Biochemist: The target is Carrier domain-containing protein, or possibly one domain of it: MNISQEVLRVVDEVLSLNGRSATFTRDTPLLGAIPELDSMAVVTLITTLEEQFGLVVDDDDIDGSTFATVGSLTDFVSSKLAT

The starting nanobody, numbered sequentially like the target, is: QVQLVESGGGLVQAGGSLRLSCAVSGRTFGIIKMGWFRQAPGKEREFVATIVARTDFTLYADSVKGRFTISRDTAKNMVFLQMNSLKIEDTALYYCAVFDRSLLSGRRGGGRYNYWGQGTQVTVSS

Computed backbone of the complex, before any changes:
């Protein structure tokens, strides 16, 4: 299981997408494009990613581009794991 | 504190294999990720691989994906890097590193590797 697949699994679960994530690609837009991804869902998604990947995400790690696409979110998780 | 000691480096011909070991000792209960980095002379240290302690998820640099495998032995507090199909460009000093959150409670900007070994040299010859 690669990290991209695990990030998508978490996104699908947190947003209750019922497997809709199976059609997502790196370019799939998230914030502003998926109505389930509101401000509360962002908080839940961050918390779940922290637990799933053993991350420490601080407020300065998040900017407007982090949740723009599947690719930007996956790259963010990868960066936190690599540093 | 946490101490890291790498071993298993050496001279190997291109196409060959090596297995690096990292013995992790001291107060280890707060370690949440473990990884390998490398630094060639005159270059910046670069990420090679990481493994997440709770879930065993792995991440690799693109340059080593498919050739290197990170693993660990939880009972022995060991981290390993199996390096196959070695190339001349893999020549570097290889460092083991961990992130131990027990010293970073409440810190913003945390999560970066905070304990480093002294490194083990890997030299790949043609």
């Amino acid at each position: 299981m690669n990290i991209s697949q695990e990030v998508l699994r978490v996104v699908d679960e947190v947003l209750s997408l019922n497997g809709r994530s199976a059609t997502f690609t790196r370019d799939t837009p998230l914030l502003g494009a998926i109505p389930e991804l509101d401000s509360m869902a962002v908080v839940t998604l961050i918390t779940t990613l922290e637990e799933q990947f053993g991350l420490v995400v601080d407020d300065d790690d998040i900017d407007g581009s982090t949740f723009a696409t599947v690719g930007s979110l996956t790259d963010f998780v990868s960066s936190k794991l690599a540093t | 504190q946490v101490q890291l000691v790498e071993s298993g480096g050496g001279l190997v011909q291109a196409g060959g294999s090596l297995r690096l070991s990292c013995a992790v000792s001291g107060r280890t209960f707060g370690i949440i990720k473990m990884g390998w980095f490398r630094q060639a002379p005159g270059k910046e240290r670069e990420f090679v691989a990481t493994i997440v302690a709770r879930t065993d998820f792995t991440l690799y640099a693109d340059s080593v994906k498919g050739r290197f495998t990170i693993s660990r032995d939880t009972a022995k507090n060991m981290v390993f890097l199996q390096m196959n199909s070695l190339k001349i460009e893999d020549t570097a000093l290889y460092y083991c590193a961990v992130f131990d959150r027990s010293l970073l409670s409440g810190r913003r900007g945390g999560g970066r590797y905070n304990y480093w070994g002294q490194g083990t040299q890997v030299t790949v010859s043609s």

Structural biologist: Every structure and outcome here comes from computation, with no affinity measured.

Biochemist: Do V52P, F57H and G109L together disrupt association with the target?

Structural biologist: Yes, predicted association is severely disrupted. In the starting design, our reference, Val52 and Phe57 of CDR2 rest against the target's Phe53, and Phe57 also meets its Glu6. Gly109 in CDR3 has no stable contact. The mutant has no reliable pose. Proline may distort CDR2 and histidine is more polar, but neither is tested alone.

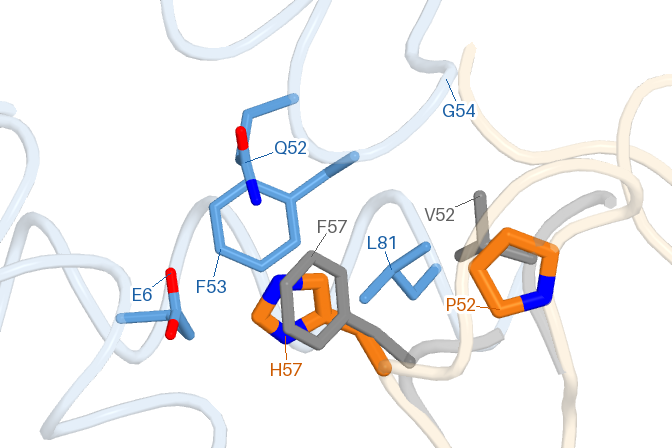
F57H and V52P overlaid on the earlier pose near target Glu6 and Phe53, with old side chains gray, new ones orange and target residues blue. The close-ups each come from a single predicted structure, whose polar contacts are dashed; the discussion ignores those that don't recur across predictions.

Biochemist: Is the K33R, S105P, G110S mutant predicted to bind more strongly?

Structural biologist: Yes, much more strongly, and it becomes the reference. Lys33 in CDR1 hydrogen-bonds to the backbone of target Lys80. Arg33 keeps that bond, adds one to the target's Gly54 backbone and lies against its Leu81, plausibly because the broad guanidinium group can bridge separate carbonyls. In CDR3, Ser110 retains glycine's backbone bond to Lys80, position 105 still has no lasting contact, and Arg101 gains contact with target Val56. The mutations share the credit.

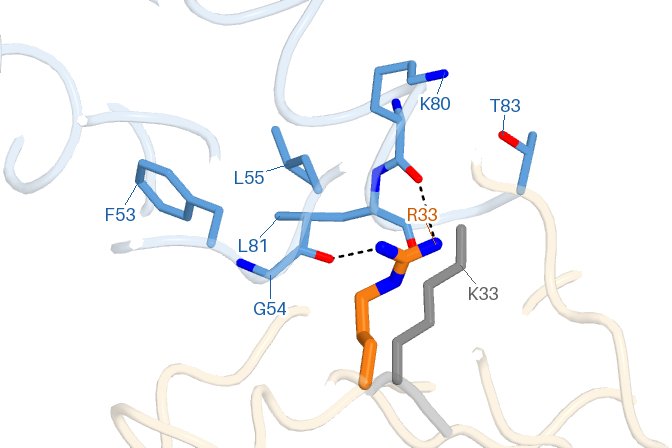
K33R beside target Gly54, Lys80 and Leu81.

Biochemist: True or false: R33I, G109I and S110N change binding very little.

Structural biologist: False; predicted binding deteriorates sharply, and no dependable pose emerges. Isoleucine cannot supply Arg33's side-chain hydrogen bonds, a likely cost. The mutant also enlarges Gly109, which grazes target Asp58, and Ser110, whose backbone bonds to target Lys80.

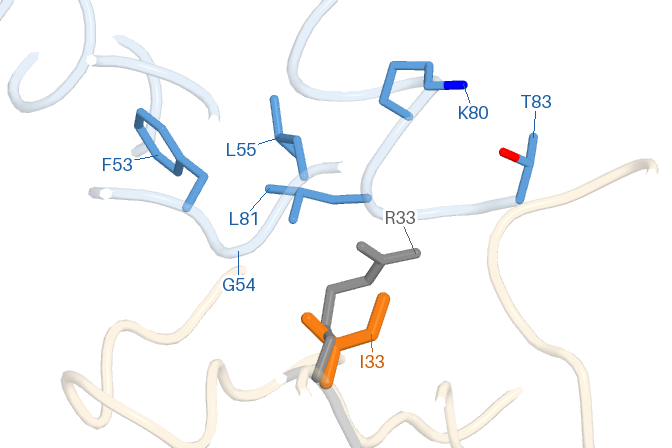
R33I beside target Gly54, Lys80 and Leu81.

Biochemist: Tell me whether R33T, L59N and R112L improve affinity.

Structural biologist: No, expected affinity drops steeply, with no convincing pose. Threonine is probably too short to bridge as Arg33 does. Asparagine puts a polar group where CDR2's Leu59 nestles against target Ile3, Ser78 and Leu81, and leucine replaces the CDR3 arginine resting on target Thr83.

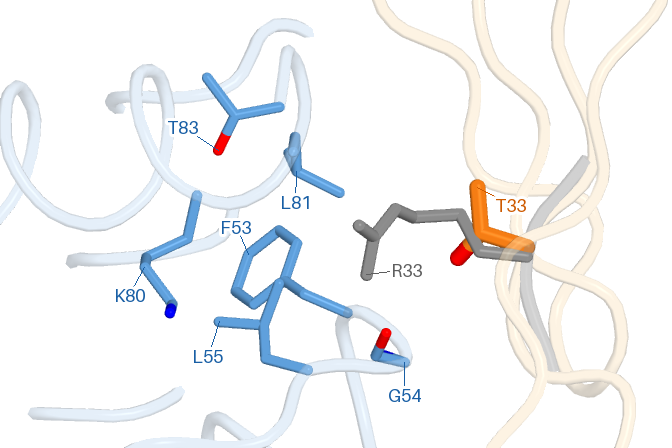
R33T overlaid on the earlier pose near target Gly54 and Lys80.

Biochemist: Do R101S, G109N and G111A disrupt association?

Structural biologist: Yes, modelled association suffers badly, and the binder cannot be placed with confidence. In the reference, Arg101 leans on target Val56, Gly109 brushes Asp58, and Gly111 skims Val56, Lys80 and Thr83. Serine may be too short to reach Val56, and replacing the glycines may restrict CDR3's shape.

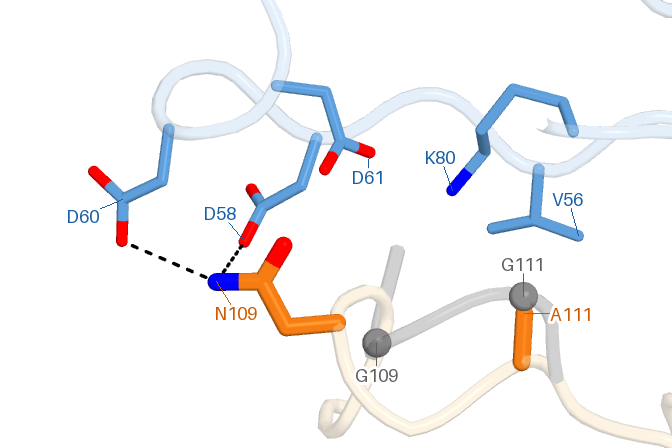
G111A and G109N near target Val56, Asp58 and Lys80.

Biochemist: Is the L103R, L104V mutant predicted to bind more strongly?

Structural biologist: Yes, it appears to, and both mutations enter the reference. Neither CDR3 position touches the target consistently before or after, so the contacts don't explain the gain.

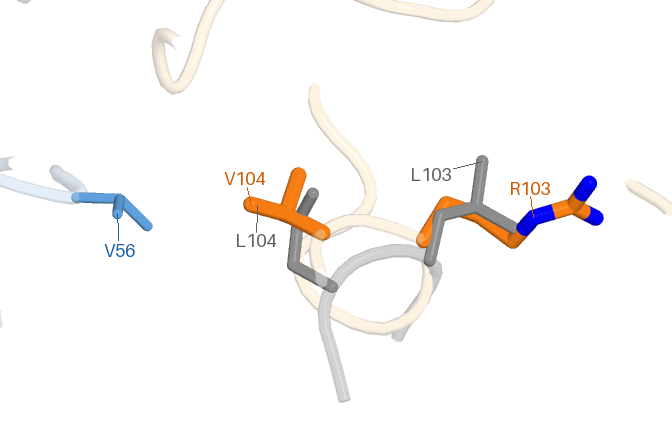
L104V and L103R with target Val56.

Biochemist: True or false: V52Y, F57M and R107H make little difference to binding.

Structural biologist: False; computed binding is far worse, with no trustworthy pose. The reference's Val52 meets target Phe53, while Phe57 spreads across Asn2, Ile3, Glu6, Phe53 and Leu81. Tyrosine may crowd this patch, and methionine lacks a flat ring to cover it. Arg107 in CDR3 only skirts target Val56, Val57 and Asp58.

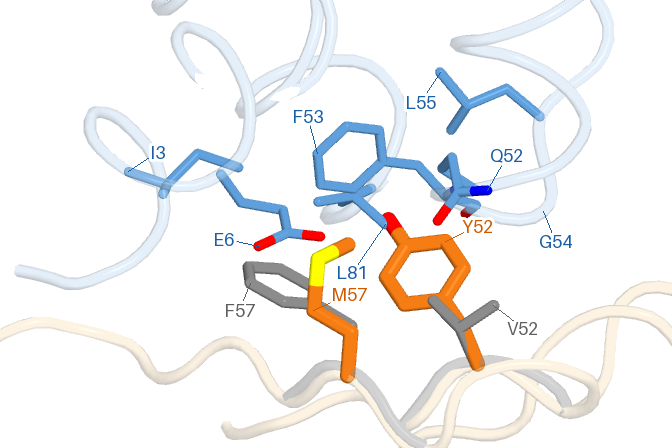
F57M and V52Y overlaid on the earlier pose near target Ile3, Phe53 and Leu81.

Biochemist: Do R101Y and S110N improve affinity?

Structural biologist: No, predicted affinity falls a long way. Yet Tyr101 lies against target Val56 as arginine does, and Asn110 preserves serine's backbone bond to target Lys80. The contacts leave this loss unexplained.

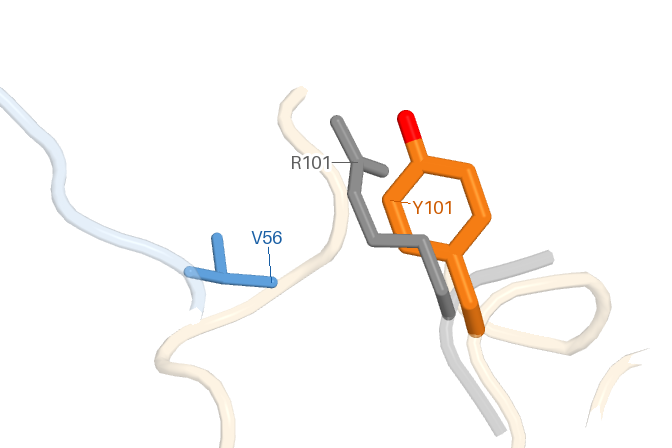
R101Y beside target Val56.

Biochemist: Do I32T, D56G and F99L disrupt association?

Structural biologist: No, association is predicted to improve, and this becomes the reference. Ile32 in CDR1 simply rests on target Gly54; Thr32 also hydrogen-bonds to its backbone. Glycine leaves its backbone accessible, which may suit a small polar partner. The binder's Arg33 settles against Gly54 too, but loses a bond to the target's Leu81 backbone. Leu99 in CDR3 only grazes Gly54 and Val56, whereas phenylalanine presses on Val56. The binder's position 56, in CDR2, has no stable contact either way. No single mutation can claim the gain.

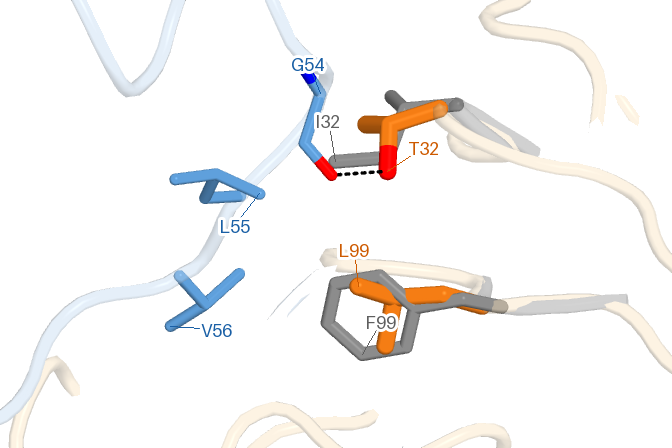
I32T and F99L near target Gly54 and Val56.

Biochemist: Is the R33K, G111S mutant predicted to bind more strongly?

Structural biologist: No, far more weakly. Lys33 still reaches target Lys80 and Leu81 but loses arginine's bond and packing with Gly54. Ser111 makes firmer contact with target Val56 than glycine does, and Leu59 gains contact with target Ser78, but Ser110's backbone bond to Lys80 disappears. This suggests positive charge alone is not enough at 33, although G111S may contribute.

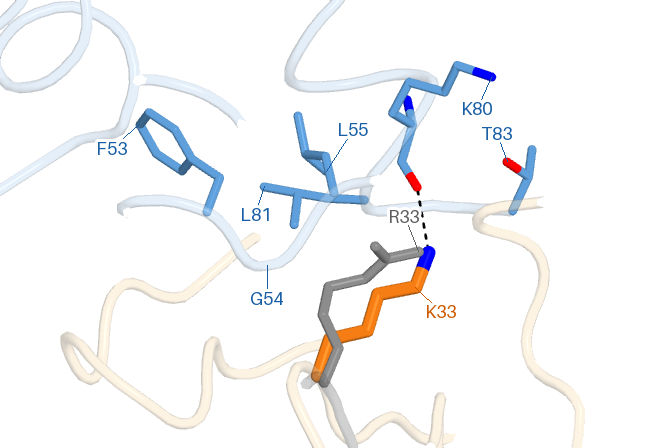
R33K beside target Gly54, Lys80 and Leu81.

Biochemist: True or false: T32L and L99I leave binding much as it is.

Structural biologist: False; modelled binding weakens greatly. Leu32 touches target Gly54 but has no hydroxyl to bond with it, and Ile99 loses leucine's light contacts. The binder's Phe57 also leaves target Ile3 and Leu81, and Ser110 loses its bond to Lys80. A new salt bridge from binder Arg108 to target Glu50, and contact between Leu59 and target Ala82, apparently cannot compensate.

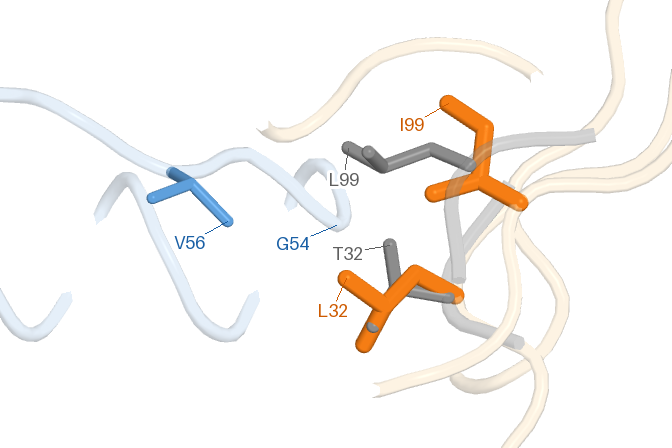
T32L and L99I near target Gly54 and Val56.

Biochemist: Would R33N and G111A improve affinity?

Structural biologist: No, expected affinity plunges, and the pose is uncertain. Asparagine can donate hydrogen bonds but probably lacks Arg33's reach between target Gly54 and Lys80. Alanine also adds a methyl group where Gly111 passes close to target Val56 and Lys80.

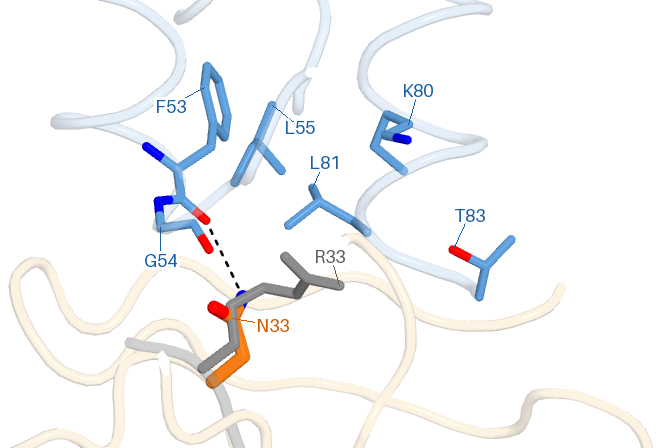
R33N beside target Gly54 and Lys80.

Biochemist: Do G111L and Y113L disrupt association?

Structural biologist: Yes, heavily in the prediction, which yields no reliable pose. The reference's Tyr113, in CDR3, hydrogen-bonds to the backbone of target Leu81, pairs backbone to backbone with Thr83 and lies against that terminal residue. Leucine lacks its ring and hydroxyl, and a leucine replacing Gly111 may crowd the loop.

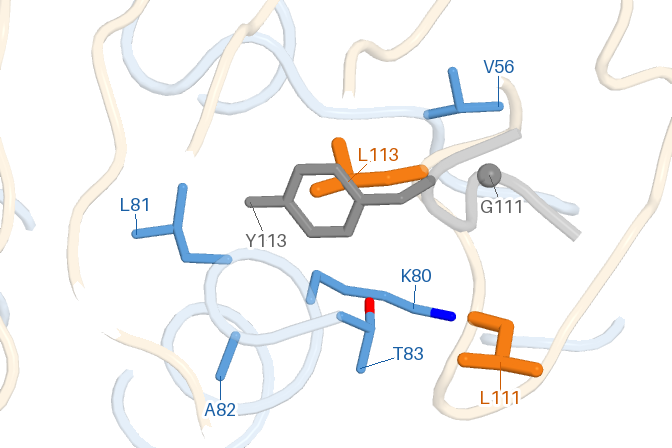
Y113L and G111L near target Val56, Leu81 and Thr83.

Biochemist: Is the G109R, Y113E mutant predicted to bind more strongly?

Structural biologist: No, much more weakly, without a credible pose. Arginine replaces a glycine close to target Asp58, but no salt bridge can be inferred. Glutamate removes Tyr113's ring and, when charged, cannot donate a side-chain hydrogen bond to the target's Leu81 backbone.

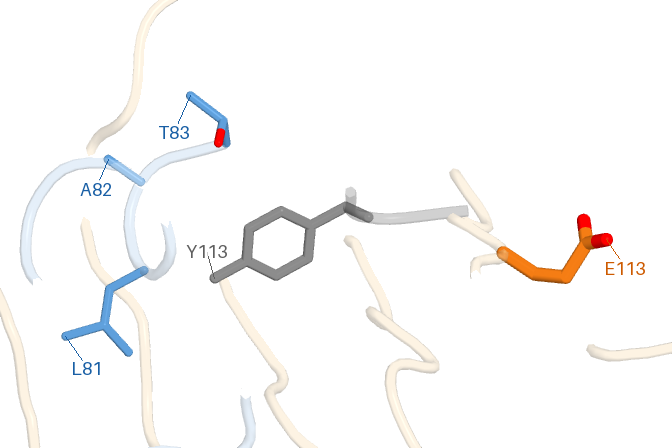
Y113E overlaid on the earlier pose near target Leu81, Ala82 and Thr83.

Biochemist: True or false: T50V and G109L hardly alter binding.

Structural biologist: False; predicted binding improves, and this is the new reference. Val50 in CDR2 keeps threonine's contact with target Leu81, with a methyl replacing the hydroxyl, which should suit that greasy neighbour. Leu109 rests on target Val56, whereas glycine only brushes Asp58. The gain comes despite losing Arg33's packing on Gly54 and Ser110's bond to Lys80. G109L also appears in the first mutant, so that loss may stem from its CDR2 mutations or its different background.

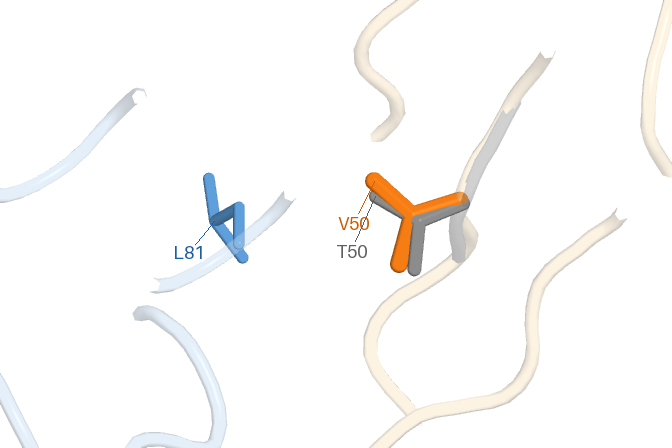
T50V beside target Leu81.

Biochemist: Tell me whether T55S, R112L and Y113M improve affinity.

Structural biologist: No, computed affinity drops sharply. Ser55 in CDR2 keeps threonine's bond to the target's Gln52 backbone but loses the packing, perhaps for want of a methyl. Leu112 meets target Thr83 as arginine does. Met113 retains the backbone pairing with Thr83 but loses tyrosine's packing there and its bond to Leu81. The binder's Phe57 also leaves Leu81, although Arg33 and Arg101 regain contact with target Gly54 and Val56, respectively.

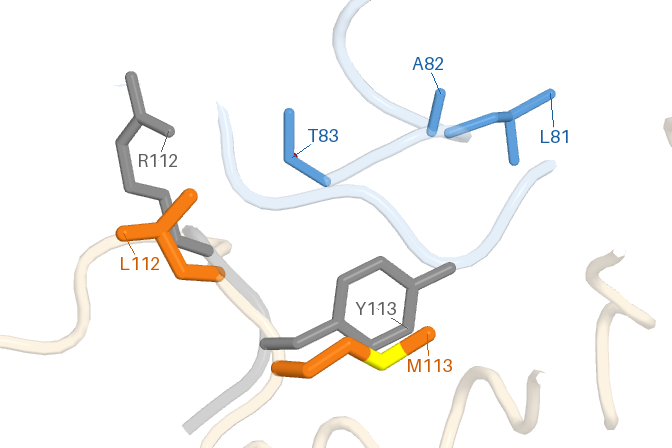
Y113M and R112L near target Leu81 and Thr83.

Biochemist: Do G111S, R112L and Y113N disrupt association?

Structural biologist: Yes, predicted association is far poorer, with no dependable pose. These mutations alter Gly111, near target Val56 and Lys80, and both CDR3 residues resting on Thr83. Asparagine is probably too short to stand in for tyrosine, though the effects cannot be separated.

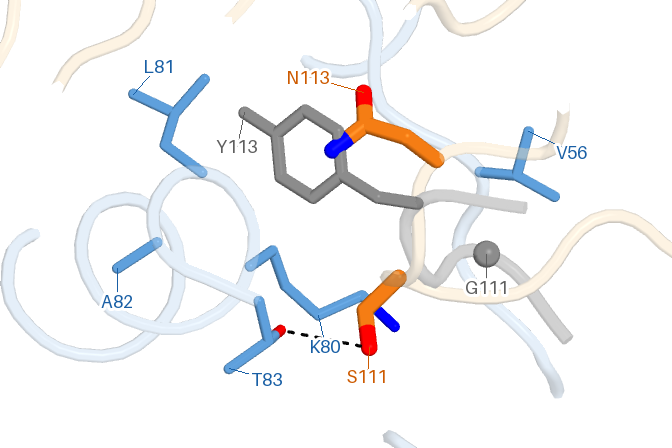
Y113N and G111S near target Val56, Leu81 and Thr83.

Biochemist: Which design is best overall?

Structural biologist: The one carrying I32T, K33R, T50V, D56G, F99L, L103R, L104V, S105P, G109L and G110S. It has a confidently modelled interface and is predicted to bind far better than the starting design: QVQLVESGGGLVQAGGSLRLSCAVSGRTFGITRMGWFRQAPGKEREFVAVIVARTGFTLYADSVKGRFTISRDTAKNMVFLQMNSLKIEDTALYYCAVLDRSRVPGRRLSGRYNYWGQGTQVTVSS

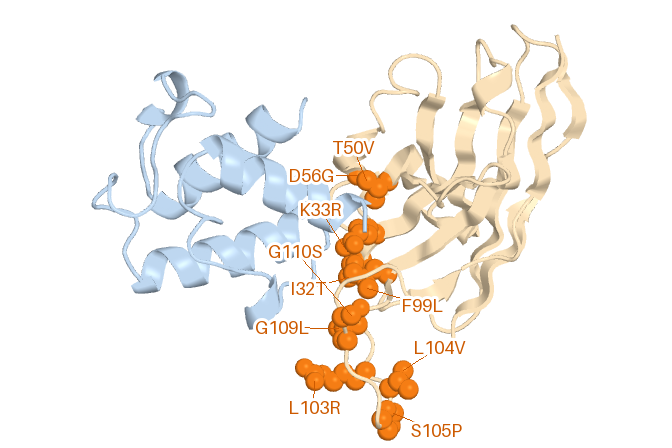
The final complex, with the target pale blue, the binder pale orange and side chains that differ from the start as orange spheres.

Biochemist: What does this target want from a binder?

Structural biologist: The predictions favor hydrogen bonds to its exposed backbone: from a small polar Thr32 to Gly54, a long Arg33 to Gly54 and Lys80, Thr55 to Gln52, and an aromatic Tyr113 to Leu81 and Thr83. They also favor nonpolar cover, with Val50, Val52, Phe57 and Leu59 over the target's Ile3, Phe53 and Leu81, framework Phe37 and Phe47 on its Ala82, and Leu109 on its Val56. At the edges, binder Arg108 forms a salt bridge with target Asp58, and Arg112 rests on Thr83.

They argue against replacing the binder's Arg33 or Tyr113, enlarging Gly111, or disturbing Val52 and Phe57. Every mutant doing so fares much worse, but each carries several mutations, so these remain inferences about individual positions.